# Side-chain changes in an antibody Fv against a bacterial PDZ domain-containing protein

The starting design was an antibody Fv sitting across strands and loops of a bacterial PDZ domain-containing protein. All structures, and all verdicts on binding, were computed rather than measured.

Target: MRTRLMTLLMLLPLPAVAGGGSASSLQWQQGEARLALHSTEGQIQVEAARPEGRFGVRRGDRILRVDDTPVYQIDHLSRALIDSPAARAYLLLRRERRLVSVAVDVDAWRQALDAPPPPPPPPPPPPPRP

Starting design: VH: EVQLVQSGAEVKKPGESLKISCKGSGYTFTEYLIGWVRQMPGKGLEWMGYIVPENNKARYSEKFKVQVTISADKSISTAYLQWSSLKASDTAMYYCARTGVSYIGPPYFDVWGQGTLVTVSS VL: DIVMTQTPLSLSVTPGQPASISCRSSQSVLHYFGNNYLHWYLQKPGQSPQLLIYEASNRFSGVPDRFSGSGSGTDFTLKISRVEAEDVGVYYCMQSLKSPYTFGQGTKVEIK

Co-folded model of the target and the binder:
Amino acid sequence: MRTRLMTLLMLLPLPAVAGGGSASSLQWQQGEARLALHSTEGQIQVEAARPEGRFGVRRGDRILRVDDTPVYQIDHLSRALIDSPAARAYLLLRRERRLVSVAVDVDAWRQALDAPPPPPPPPPPPPPRP
Amino acid sequence: EVQLVQSGAEVKKPGESLKISCKGSGYTFTEYLIGWVRQMPGKGLEWMGYIVPENNKARYSEKFKVQVTISADKSISTAYLQWSSLKASDTAMYYCARTGVSYIGPPYFDVWGQGTLVTVSS
Amino acid sequence: DIVMTQTPLSLSVTPGQPASISCRSSQSVLHYFGNNYLHWYLQKPGQSPQLLIYEASNRFSGVPDRFSGSGSGTDFTLKISRVEAEDVGVYYCMQSLKSPYTFGQGTKVEIK
Repeated sequence: MRTRLMTLLMLLPLPAVAGGGSASSLQWQQGEARLALHSTEGQIQVEAARPEGRFGVRRGDRILRVDDTPVYQIDHLSRALIDSPAARAYLLLRRERRLVSVAVDVDAWRQALDAPPPPPPPPPPPPPRP
Repeated sequence: EVQLVQSGAEVKKPGESLKISCKGSGYTFTEYLIGWVRQMPGKGLEWMGYIVPENNKARYSEKFKVQVTISADKSISTAYLQWSSLKASDTAMYYCARTGVSYIGPPYFDVWGQGTLVTVSS
Repeated sequence: DIVMTQTPLSLSVTPGQPASISCRSSQSVLHYFGNNYLHWYLQKPGQSPQLLIYEASNRFSGVPDRFSGSGSGTDFTLKISRVEAEDVGVYYCMQSLKSPYTFGQGTKVEIK
């Protein structure tokens, strides 16, 4: 019953931005695009990253460095990416116990990390006129 | 036992190419980074850059970015440092060193190779 | 770049006596999480460097307890409580907070 209600809500267009972050958590969504990060005990884990090509990371990745600077908290990650002067940044990830370096689009990450508070719900559409 | 074993000493002339190697054993090669450190004769240590062996991605100190190529072949647990055209000023000892990021904390070099002496005679 | 400055650059010590080496960084190497990205290495004559102290104060496995590190932010000290003949060599501090990672100039420790 609750699952069907959640599914019906997911069929509707969502607000353009539903973001928020802290030192330990980030949730961002725009349409079907989503980035969710969680930091615990000084490790940043990717909980969701859709579409995969937009952010360069996958669910389960742990983000260890940005451009050779260690990051432990999401606000440190945000600062490193928002303040980056380059179009690309290099994230060092732990993926399935292996270290992987990925180049990511800084603008795509800024949109998620520097997102404004969620906007208020849009007003209902006006009724059609004769 | 964790070991990094480097290729032997090299005597070269200016303008020649060179590729030196660093073979890791006793650990899972793709779980760590391999850094390269230069020591010019009678001088201190200089970090040159590192390689991410899993996907062969290198990061460089700006000083060395156009002078050398850092690479790895994970299938044989080996990292490389190479020059396309040596200069007399490249005469130095070159160390590889393993740096871990599997722990919360800053990178540090916990295991070092024995060094490769490169002499570029004028 | 973060400049690491060691003092003294050379040190002659009578065996059994203490030694102290200072390392200062041009910028703080203290990370938000509270870790100092400062490490100490010893390079014995004719050998590769070896790690002594990581994160300012933690002795690496197998390092004798006569070695200790202290300090935070920009000012760090390595102490050897009683210098032995095997301790001769060049000591380096290194920061790994920001690329490029940088070493101090080295402190040569000799026995009188």

H: and L: mark the binder's heavy and light chains, and target residues have no prefix. Numbering is sequential along each chain.

The first two heavy-chain loops covered R97 to S101, with H:E31 paired to R97 and H:E54 to R98. H:L33, H:V52 and H:V101 gathered around L92 and L99, while CDR-L1 lay over P70 and Y72. Each design was compared with the reference, meaning the best one so far.

## 1. I to L at position H:104

When leucine went into this CDR-H3 position, predicted affinity rose. The isoleucine had rested against Y72, whereas the leucine only grazed E41, and L:H31 lost its hydrogen bond to the P70 backbone. Those contacts don't explain the gain, though moving the side-chain branch away from the backbone may have eased the loop. This became the reference.

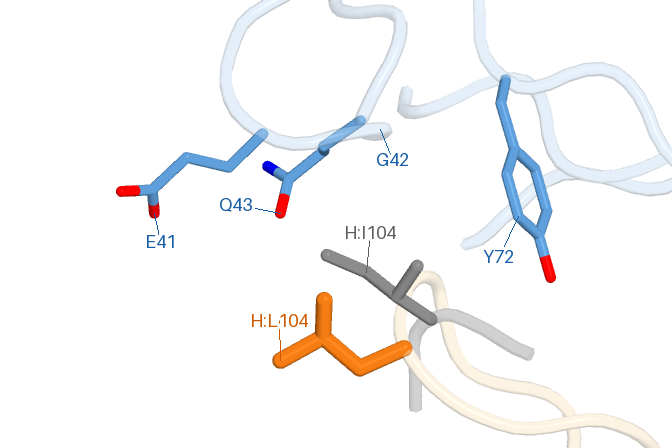
I to L at H:104 with E41, G42, Q43 and Y72, showing the old side chain in gray, the new in orange and target residues in blue. In every panel, a dashed line is a polar contact in that particular model; only those that persist from model to model count as bonds in the text.

## 2. H to L at position L:31

Computed against the reference, this CDR-L1 change came out positive for binding. Histidine had touched Y72, and leucine reached both P70 and Y72, while neighboring L:Y32 shifted from Q73 to Y72. A nonpolar side chain plausibly suited the proline and tyrosine rings better. The change was kept.

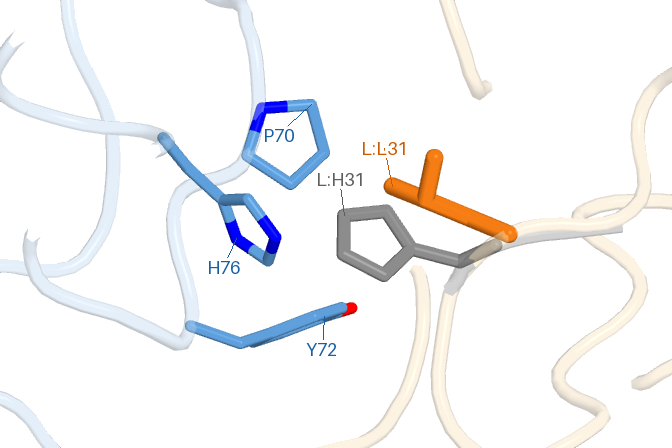
H to L at L:31, with P70, Y72 and H76.

## 3. E to Y at position H:54

Tyrosine here in CDR-H2 gave a predicted worse binder. It still lay against R98 and V100, but the salt bridge to R98 was gone, a likely cause of the drop. H:V101 also came away from L92 and L99, and L:L31 from P70. The glutamate stayed.

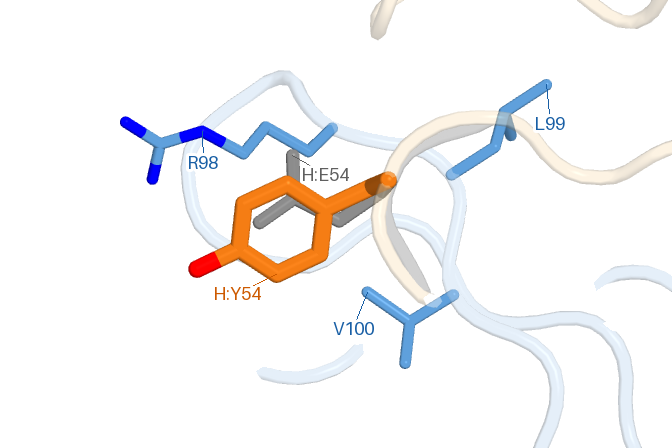
E to Y at H:54, with R98, L99 and V100 and the old binder overlaid on the new pose.

## 4. F to L at position L:33

In the model, this CDR-L1 swap seemed binding-neutral. Phenylalanine had contacted G42 and Y72, while leucine found no lasting partner, suggesting that the ring had contributed little overall. The reference was unchanged.

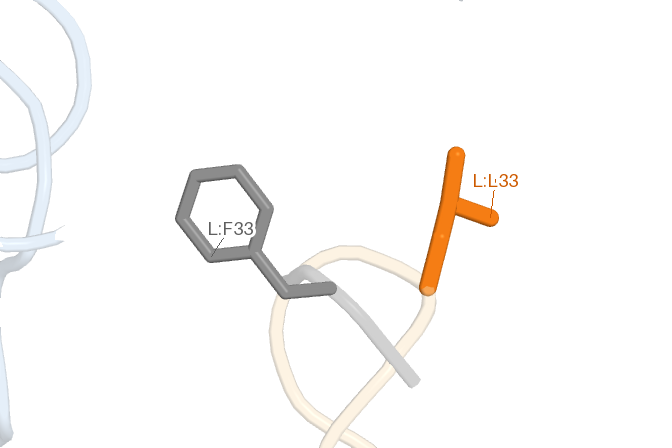
F to L at L:33, with the old binder overlaid on the new pose and no target residue near enough to draw.

## 5. T to Q at position H:30

As for glutamine at this CDR-H1 site, predicted binding stayed where it was. Both residues leaned on R98 and made a backbone-to-backbone hydrogen bond with L99. Such a bond needs no particular side chain, which may explain the tolerance. H:L104 lost touch with G42, and the change was not kept.

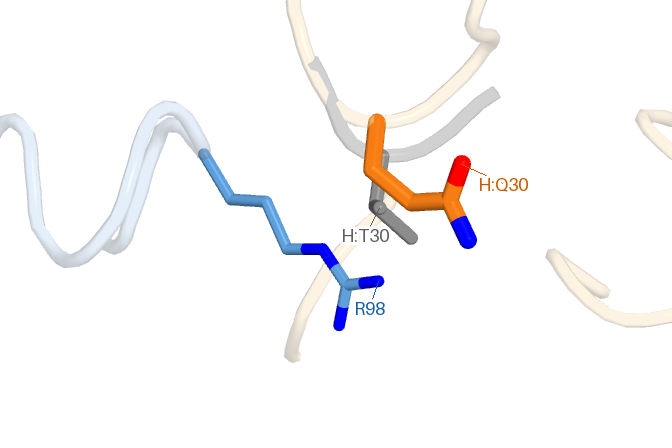
T to Q at H:30, with R98.

## 6. E to Y at position H:31

From what the model said, this change likely diminished binding by a large margin. The CDR-H1 glutamate had formed a salt bridge with R97 and a backbone hydrogen bond to R94. Tyrosine lay along R97 and R98 but made neither bond, and L:Y101 lost its hydrogen bond to R65. Contact with the arginines was apparently a poor substitute for an opposite charge. The reference stood.

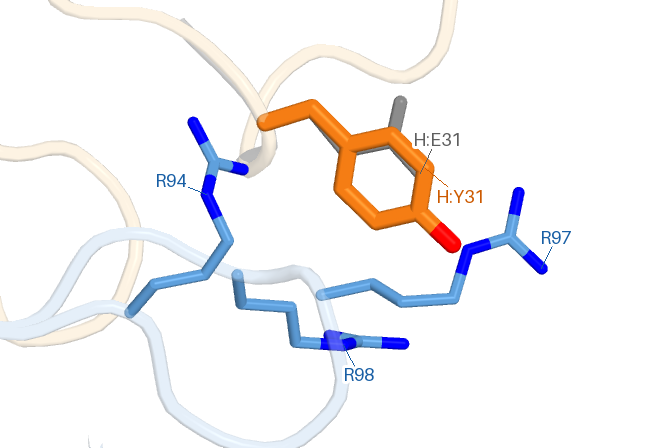
E to Y at H:31, with R94, R97 and R98.

## 7. E to T at position H:54

When threonine replaced this glutamate, computed affinity fell. It kept contact with R98 and V100 and added a hydrogen bond to the L99 backbone, but lacked the salt bridge. A large aromatic and a small polar residue had now both lost ground here, pointing to charge more than size. The glutamate was retained.

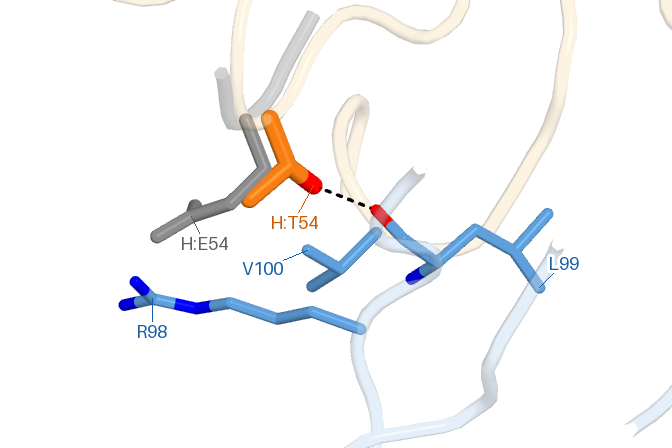
E to T at H:54, with R98, L99 and V100.

## 8. K to F at position H:57 and F to E at position L:33

Modelled against the reference, the pair was positive for binding. In CDR-H2, lysine had touched S101, and phenylalanine reached Y90 as well. In CDR-L1, glutamate gave up the old ring's contacts with G42 and Y72 and formed no stable ones of its own. L:Y32 gained a hydrogen bond to the P70 backbone, while H:V52 left S101.

Aromatic packing against Y90 could have helped, as could a more negative binder facing an arginine-rich site. Neither change was tried alone, so the credit can't be assigned. Both were carried forward.

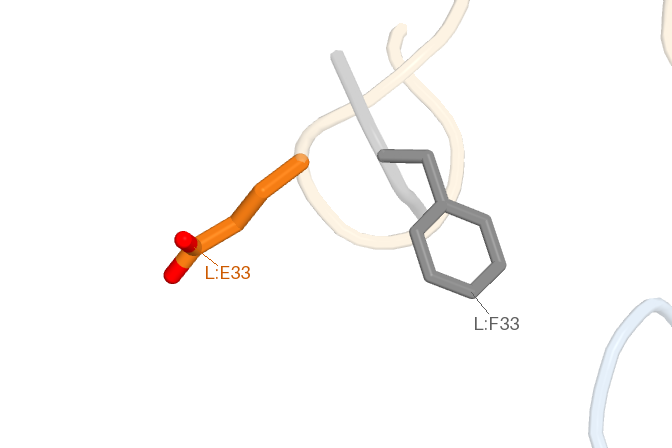
F to E at L:33, with the old binder overlaid on the new pose and no target residue within drawing range.

## 9. N to S at position L:35

The prediction marked this as probably a neutral change. The CDR-L1 asparagine had only brushed Y72, and the shorter serine had no consistent contact, so there seemed little to lose. H:V52 regained S101 and H:R59 met Y90, without a net benefit. The asparagine stayed.

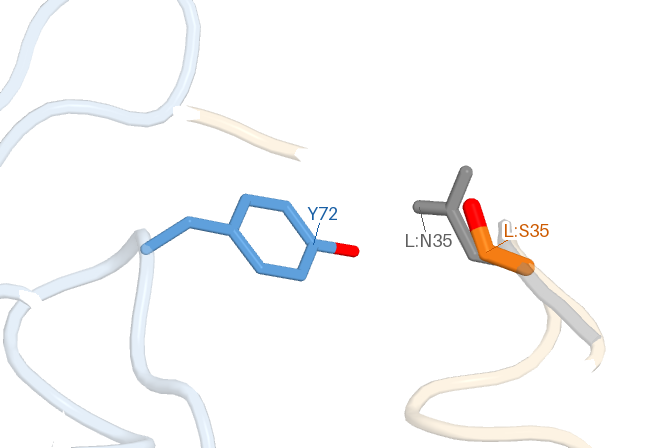
N to S at L:35, with Y72.

## 10. P to S at position H:106

Serine in this CDR-H3 position seemed to help modelled binding. Proline had made no sustained target contact, and serine only skimmed R65, but the surroundings shifted. H:Y103 gained a hydrogen bond to the T40 backbone, and H:R59 settled against D67 and D68 while losing its salt bridge to D68. H:V52 left L99, and L:Y32 lost its bond to the P70 backbone.

Proline restricts backbone geometry, so its removal may have let the loop seat better, although the mixed contacts leave that uncertain. This became the reference.

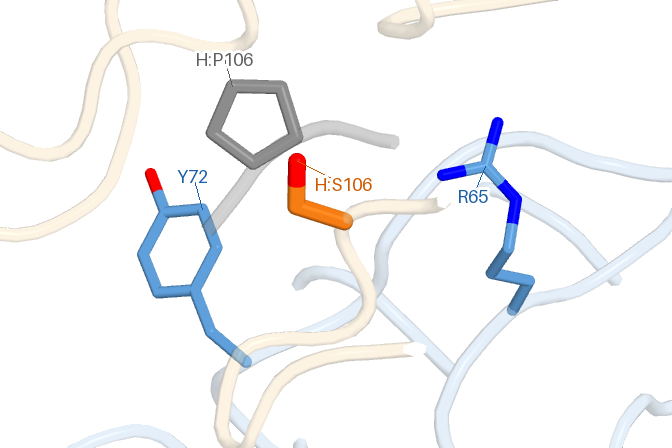
P to S at H:106, with R65 and Y72.

## 11. Y to R at position H:103

When it came to arginine here, computed binding held level. The CDR-H3 tyrosine had rested on E41 and Q43, hydrogen bonding to the T40 backbone and, through its own backbone, to Q43. Arginine stayed against Q43 and bonded to the E41 backbone instead, apparently an even trade. The tyrosine was kept.

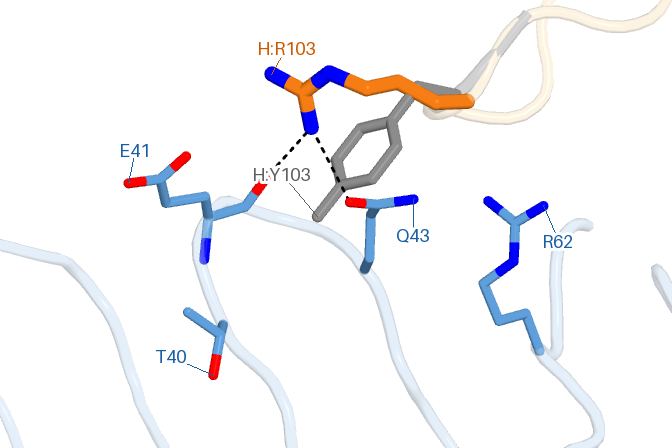
Y to R at H:103, with T40, E41, Q43 and R62.

## 12. P to Y at position H:107

According to the model, tyrosine here likely weakened binding. The CDR-H3 proline had sat against R65, which the larger ring hardly touched. H:Y103 lost its T40 bond, and H:R59 exchanged its packing against D67 and D68 for a D68 salt bridge. New contacts from H:V101 to L64 and H:L104 to Y72 did not compensate. Unlike its neighbor, this proline may have supplied both a useful loop shape and a close fit, and it stayed.

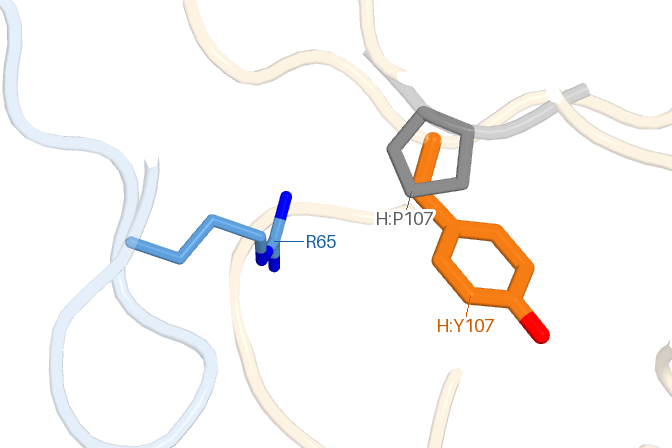
P to Y at H:107, with R65.

## 13. Y to E at position H:103

With glutamate put in, predicted affinity held. It kept packing against Q43 and formed salt bridges with R62 and R94, but gave up the tyrosine's hydrogen bonds and E41 contact. Aromatic, positive and negative side chains had all fared alike, perhaps because each found partners on this mixed polar surface. The reference was unchanged.

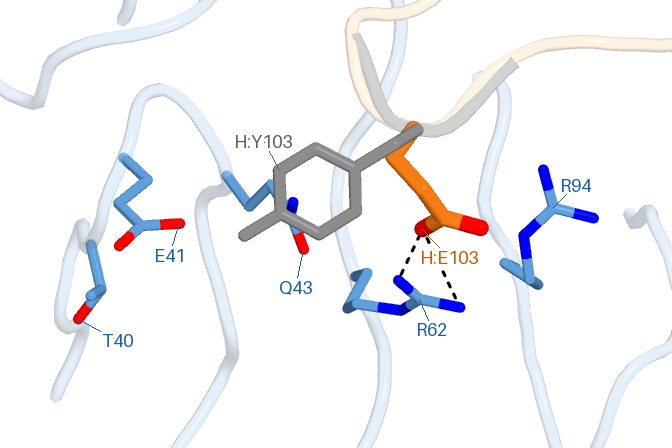
Y to E at H:103, with T40, E41, Q43, R62 and R94.

## 14. Y to F at position L:37

Computed against the reference, this CDR-L1 change was flat for binding. Both rings rested on P70, so the hydroxyl appeared dispensable. The change was not carried forward.

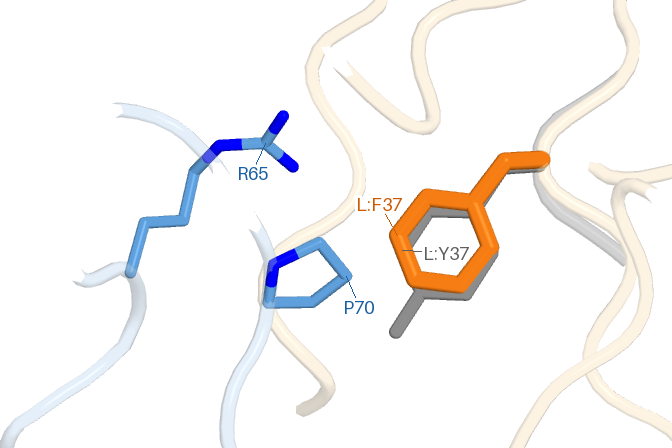
Y to F at L:37, with R65 and P70.

## The best design and what the target wants

Design 10 was the best overall, with a confidently modelled interface and far better predicted binding than the start. It carried I to L at H:104, H to L at L:31, K to F at H:57, F to E at L:33 and P to S at H:106.

Final design: VH: EVQLVQSGAEVKKPGESLKISCKGSGYTFTEYLIGWVRQMPGKGLEWMGYIVPENNFARYSEKFKVQVTISADKSISTAYLQWSSLKASDTAMYYCARTGVSYLGSPYFDVWGQGTLVTVSS VL: DIVMTQTPLSLSVTPGQPASISCRSSQSVLLYEGNNYLHWYLQKPGQSPQLLIYEASNRFSGVPDRFSGSGSGTDFTLKISRVEAEDVGVYYCMQSLKSPYTFGQGTKVEIK

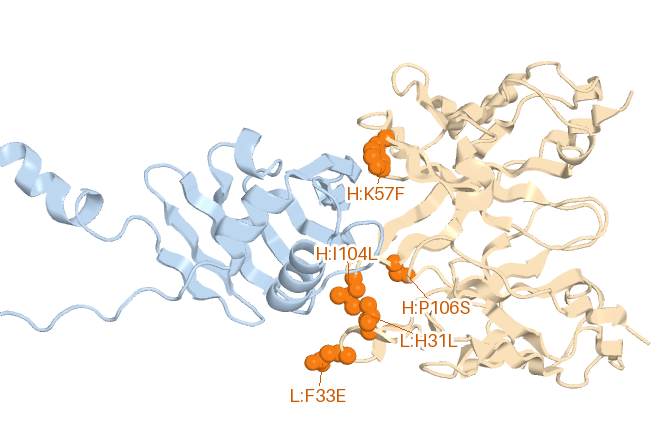
The whole final complex, with the target in pale blue, the binder in pale orange and side chains that differ from the start as orange spheres.

The predictions favor glutamates at H:31 and H:54, facing R97 and R98. They also favor leucine at L:31 against P70 and Y72, and a CDR-H3 with leucine at H:104, serine at H:106 and proline at H:107 beside R65. H:F57 against Y90 and L:E33 are supported only as a pair. Hydrophobic H:L33 and H:V101 covered L99, and H:Y50, L:S99 and L:Y101 hydrogen bonded to D68, though none of these was varied.

H:30, H:103, L:35 and L:37 tolerated the changes tried, and even new salt bridges from H:103 brought no predicted gain. What the predictions argue against is replacing H:P107 with a bulky ring or removing the charge at H:54 or, above all, H:31.